# A nanobody against a DUF2147 domain-containing protein

The starting design was a nanobody (VHH) that sat with its three CDRs and part of its framework against strands and a loop of the target, a DUF2147 domain-containing protein from Bacteroidota. All structures and binding outcomes here were predicted by computer, not measured.

Target sequence: MKILINLFGIGFILLFSHFYKTESSSVEGMWLTADKLSKIQIYEENGKYHGKIAWLKQPSVNGKPVLDTKNQDESLRNKPMLGLVLLKNFIAESKNTWRNGTIYDPRSGKTYDCILTLKNSNTLDVRGYIGKPIFGKSVTFTRE

Starting design: EVQLVESGGGLVQAGGSLRLSCVASGITLENDIVAWYRQPPGNERDWVATIKGDKTGYADSVKGRFTVSRDNAKNTLYLQMNSLEPEDTATYYCWDFDNAIWGQGTLVTVSS

Co-folded model of the target and the binder:
Amino acid sequence: MKILINLFGIGFILLFSHFYKTESSSVEGMWLTADKLSKIQIYEENGKYHGKIAWLKQPSVNGKPVLDTKNQDESLRNKPMLGLVLLKNFIAESKNTWRNGTIYDPRSGKTYDCILTLKNSNTLDVRGYIGKPIFGKSVTFTRE
Amino acid sequence: EVQLVESGGGLVQAGGSLRLSCVASGITLENDIVAWYRQPPGNERDWVATIKGDKTGYADSVKGRFTVSRDNAKNTLYLQMNSLEPEDTATYYCWDFDNAIWGQGTLVTVSS
């Protein structure tokens, strides 16, 4: 797939680049979680990177949306899991590493410090840790 | 069934010491990342200390006063708390990172 569109000088070439996303050298995009039960959309906002649940394999139970019921803030427990921002405030450290962010685990209501590392264009290492990175675990997300 | 059970909390005078225990059943702590957290009244749970294998780490507020350890034969995590201050008053929780499970907590009250 070619990027053939120049919107400012050659409309034909830039038009095709509008239809085809550049192969990402960044963490942005849609990522399937290791358990394959959700997809996380990672996006940039004001120089920081975040991630929200954009898709759930099972978004509803008995006709009701799955909610963030384990949240330690009682006022948030009635909010839907779909659309929940669980990756917050990451800052690019290098071409393949984002640091200083957090990951929220809705299964436990616990927030961890987190490092994101692109192993390649389609593989993201997500390391949640306590205190220091050595006290952590990694899971792998795969690009959609 | 998997559970963590904390004990050893109580009332202690400032400057005193307590030893907390967290006994695990249904899992083995030896190779897990296991941590102590505390929740002061009206506040969120704060990280206190972590152990992984022979490596330990501490929050700045407790460094030098608290020691985390593990007895693998008893499948038990400990927190030795020395030089206790009223600000150490909290419910203390054991957390197993590998199994994503909390204990029920043990209350520590430090009086001045």

Numbering is sequential along each chain rather than by an antibody scheme, and every residue mentioned from 105 upward is the target's.

The binder's Ile33, Thr50, Lys52 and Lys55 gathered around target Phe135, while Tyr37, Trp47 and Phe97 covered target Ile130. Trp95 and Phe97 met target Tyr112. Target Lys110 lay against Trp102 and hydrogen-bonded to Tyr37.

## CDR1 and CDR3 along the hydrophobic surface

The first candidate, I33N, replaced a CDR1 isoleucine that rested on target Phe135 and Gly136. Its predicted effect was negative. The binder could no longer be placed reliably, perhaps because a polar amide suited this nonpolar patch poorly.

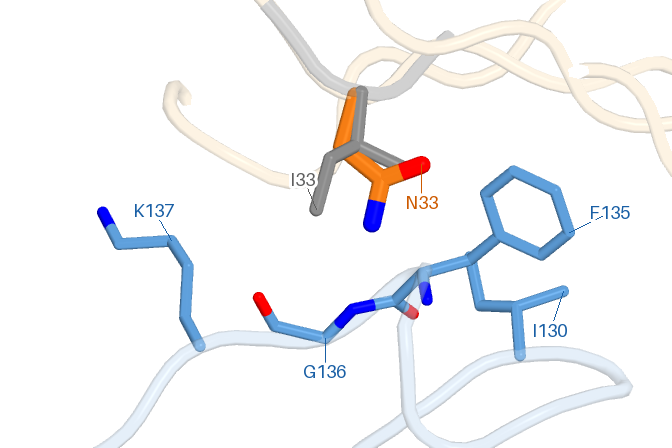
I33N laid onto the earlier pose, with the old side chain gray, the new one orange, and target Ile130, Phe135, Gly136 and Lys137 blue. These views use one predicted model apiece and draw its polar contacts as dashes; the text counts only contacts that most of the models share.

W95M changed the CDR3 tryptophan that leaned on target Tyr112. The candidate outperformed the start in silico and became the best design so far. Met95 kept Tyr112 and also reached Ile130, so a flexible hydrophobic chain may have fitted better among these particular neighbours.

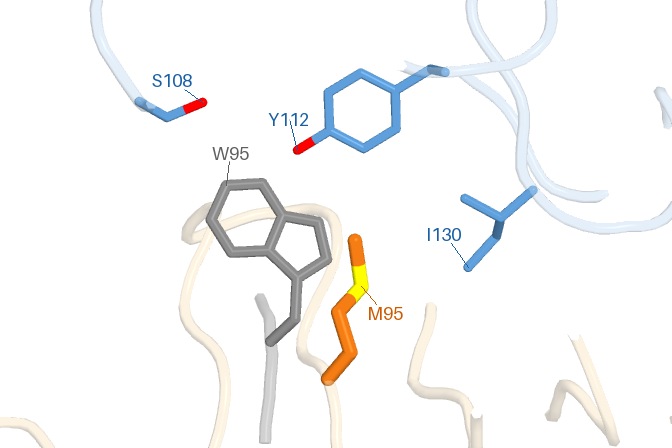
W95M beside target Ser108, Tyr112 and Ile130.

I51H+F97W altered Ile51, which had no stable target contact, and Phe97, which touched Tyr112, Ile130, Gly136 and Lys137. The predicted effect was positive, and both edits were carried forward. Trp97 kept those partners, added Gly128 and Tyr129, and hydrogen-bonded to Tyr112, while His51 only grazed Phe135. Target Ile130 gained contact with Trp47 and a backbone hydrogen bond from Thr50, but lost Ile33. The broad indole, with its NH donor, was the likelier contributor, though this pair could not separate the edits.

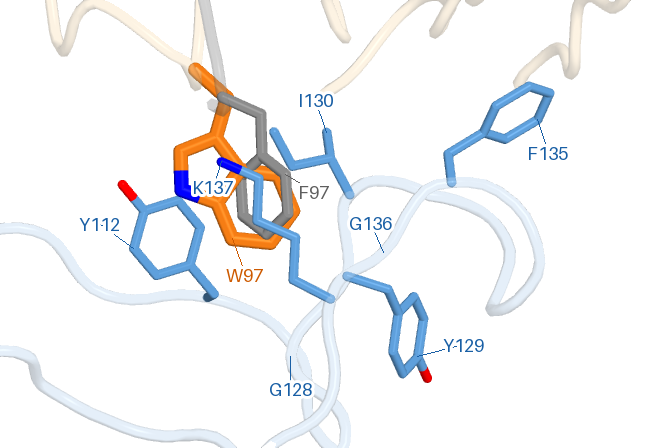
F97W among target Tyr112, Gly128, Tyr129, Ile130, Gly136 and Lys137.

## CDR2 and its neighbours around target Phe135

G57V added a side chain where glycine had only brushed target Lys132 and Phe135. In silico, it underperformed the best design so far by a wide margin. Val57 pressed on both residues, while Lys55 lost Ile134. The branched side chain may have crowded the target loop or strained CDR2.

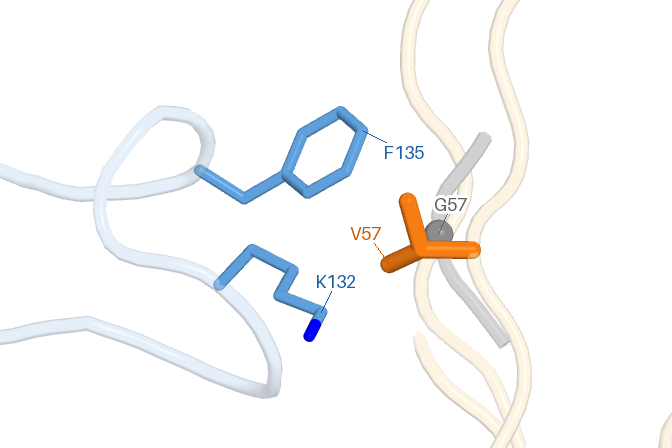
G57V beside target Lys132 and Phe135.

T50M replaced the threonine that touched target Ile130 and Phe135 and hydrogen-bonded to the Ile130 backbone. The predicted effect was strongly negative. No dependable binding arrangement emerged, plausibly because methionine was too long for the space.

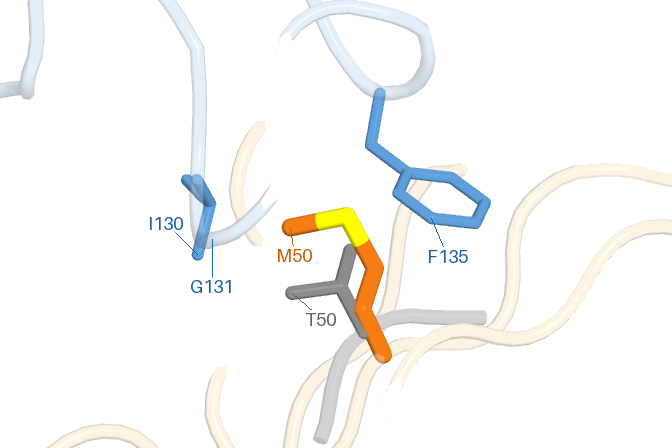
T50M laid onto the earlier pose, with target Ile130, Gly131 and Phe135.

H51I+W97M changed His51, at the edge of target Phe135, and Trp97, which bonded to Tyr112 and spread over the adjoining surface. This pair underperformed in silico. Ile51 made no lasting contact, and Met97 lost the hydrogen bond, Tyr129 and Lys137, although Asp98 settled against Lys137. Losing the indole was the probable cost.

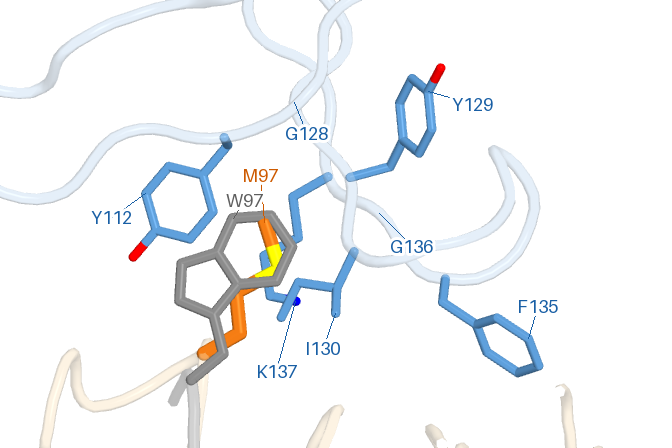
W97M among target Tyr112, Gly128, Tyr129, Ile130, Gly136 and Lys137.

I33L+T56N edited Ile33, by then against target Phe135, Gly136 and Lys137, and Thr56, which skimmed Phe135. Together they had a negative predicted effect. Leu33 held only Phe135, Asn56 stayed peripheral, and Thr50 lost its packing against Ile130. Isoleucine's shape may have mattered as well as its hydrophobicity, but neither edit was tested alone.

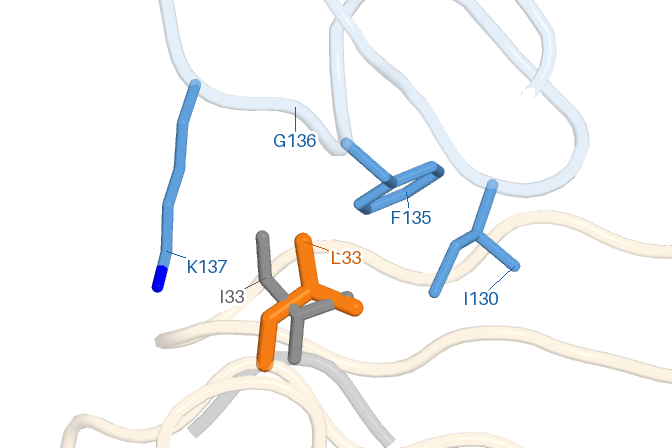
I33L beside target Ile130, Phe135, Gly136 and Lys137.

T50R+H51D put charges in place of Thr50, seated against target Ile130 and Phe135, and His51, lightly touching Phe135. The candidate underperformed severely in silico. Its placement was uncertain; added bulk or charge beside the hydrophobic loop could have been responsible.

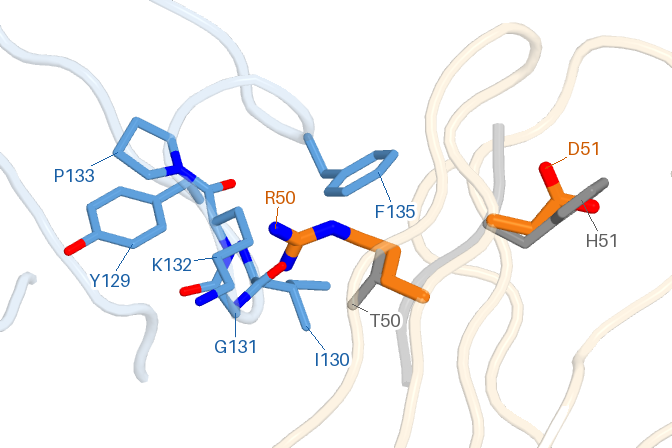
T50R+H51D laid onto the earlier pose, with target Tyr129 through Pro133 and Phe135.

T50A trimmed the same threonine, removing the hydroxyl available to the target's Ile130 backbone. The predicted effect was about neutral, and Thr50 stayed. Ala50 touched only Phe135, and Ile130 lost Trp47 and Trp97 but gained Ile33. The hydrogen bond thus seemed dispensable, and small size the main requirement.

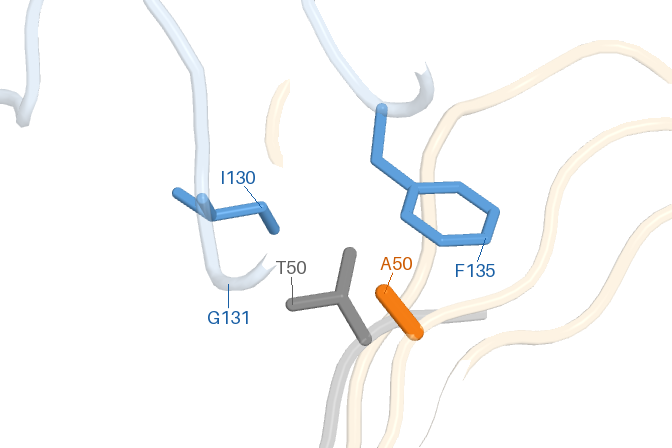
T50A beside target Ile130, Gly131 and Phe135.

## CDR3 at target Lys137 and Tyr112

D98N neutralized the aspartate that formed a salt bridge with target Lys137. It underperformed the best design so far in silico. Asn98 made only glancing contact with that lysine. Since the two side chains are similar in size, the lost charge was the likely cause.

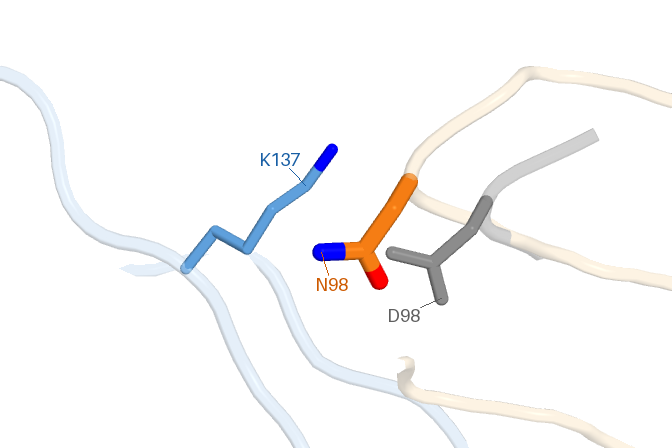
D98N beside target Lys137.

W97F restored phenylalanine where tryptophan hydrogen-bonded to target Tyr112 and covered Gly128 through Ile130, Gly136 and Lys137. The predicted effect was negative. Phe97 lost the hydrogen bond and Tyr129, although Met95 gained contact with Tyr112. With His51 unchanged, this isolated a benefit of Trp97, probably from its donor group and wider ring.

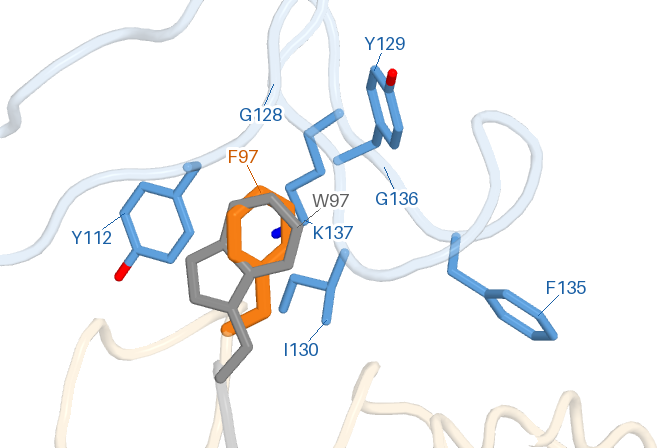
W97F among target Tyr112, Gly128, Tyr129, Ile130, Gly136 and Lys137.

## The CDR2 lysines

K55R+D98N changed Lys55, which lay along target Ile134 and Phe135, and Asp98, the salt-bridge partner of Lys137. In silico, the combination underperformed. Arg55 kept both contacts, whereas Asn98 hardly reached Lys137. D98N had been unfavourable alone and could account for the result.

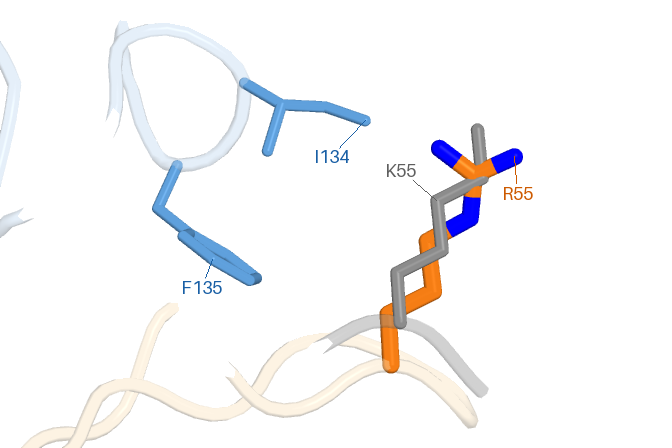
K55R beside target Ile134 and Phe135.

K55Q removed the charge from that lysine on target Ile134 and Phe135. Predicted binding was essentially unchanged, and the edit was not kept. Gln55 retained only Phe135, suggesting that neither the charge nor the Ile134 contact was essential.

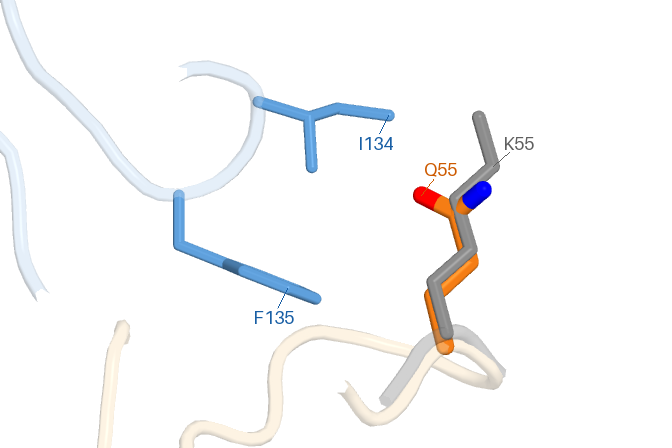
K55Q beside target Ile134 and Phe135.

K52P+T56K replaced Lys52, which rested on target Phe135, and Thr56, which only grazed it. A large negative predicted effect followed. The complex could not be modelled with confidence. Proline may have distorted the CDR2 backbone, though the new lysine could also have contributed.

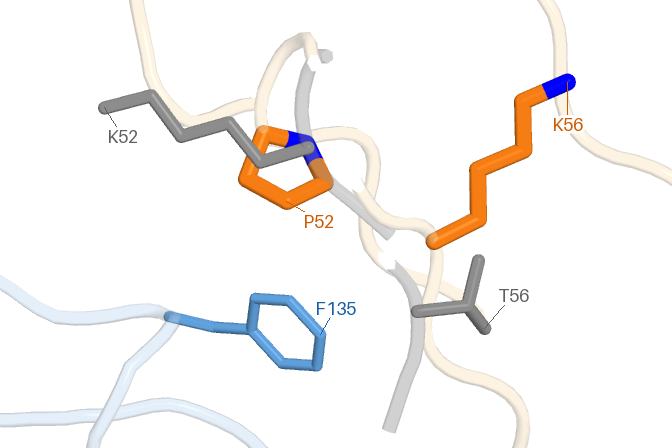
K52P+T56K beside target Phe135.

## Around target Tyr112 and Ile130

W97M+A100L exchanged Trp97, with its broad footprint and bond to target Tyr112, and Ala100, which had no consistent partner. The candidate underperformed in silico. Met97 kept only Tyr112, Ile130 and Gly136; Leu100 brushed Asp105, Ser108 and Tyr112; and Met95 gained Tyr112. These additions apparently did not make up for the indole.

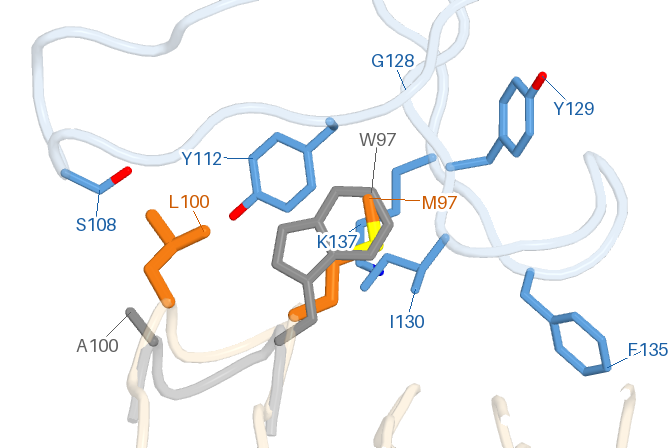
W97M+A100L among target Ser108, Tyr112, Gly128, Tyr129, Ile130 and Lys137.

T50R, now alone, replaced the threonine lying against target Ile130 and Phe135. Its predicted effect was strongly negative. No reliable pose was found, as with methionine, which reinforced the inference that long side chains did not fit here.

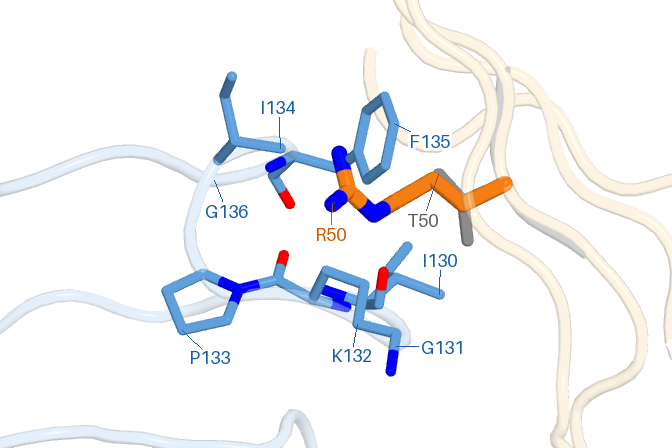
T50R laid onto the earlier pose, with target Ile130 through Gly136.

M95W returned tryptophan to the position where methionine touched target Ile130. It outperformed the best design so far by a wide margin in silico and was kept. Trp95 now lay against Lys110, rather than Tyr112 as at the start, and Tyr37 regained its packing and hydrogen bond with Lys110. The opposite edit had helped before I51H+F97W, so the preference depended on context. Possibly, with Trp97 engaging Tyr112, Trp95 was free to cover the lysine's aliphatic stem.

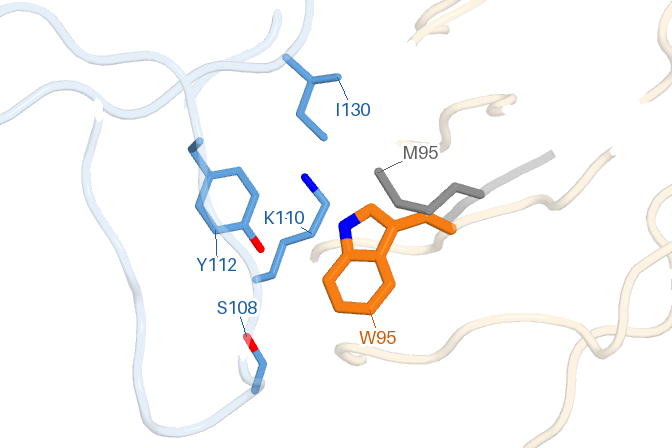
M95W among target Ser108, Lys110, Tyr112 and Ile130.

## The whole interface

That candidate was the best overall. It differed from the start only by I51H+F97W, yet far outperformed it in silico, with a confidently modelled interface.

Final design: EVQLVESGGGLVQAGGSLRLSCVASGITLENDIVAWYRQPPGNERDWVATHKGDKTGYADSVKGRFTVSRDNAKNTLYLQMNSLEPEDTATYYCWDWDNAIWGQGTLVTVSS

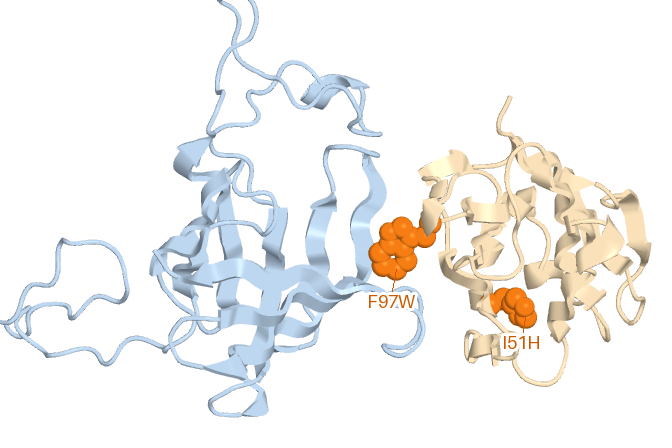
The final complex, with the target pale blue, the binder pale orange, and side chains that differ from the start as orange spheres.

The predictions favoured a binder that enclosed target Ile130 and Phe135 and made specific polar contacts nearby. In CDR3, that meant tryptophan at 97 to cover the strands and bond to Tyr112, and a negative charge at 98 facing Lys137. With His51 and Trp97 present, they also favoured tryptophan at 95, joining Tyr37 and Trp102 around Lys110. Ala35, Tyr37 and Trp47 helped cover Ile130, while the Phe135 patch suited isoleucine at 33 and a small residue at 50, with Lys52 alongside. Position 55 tolerated glutamine, and the value of His51 remained unresolved.

They disfavoured long side chains at 50, valine for Gly57, asparagine at 33 or 98, and smaller residues at 97. Leucine at 33 and proline at 52 were also suspect, although each appeared only in a paired edit.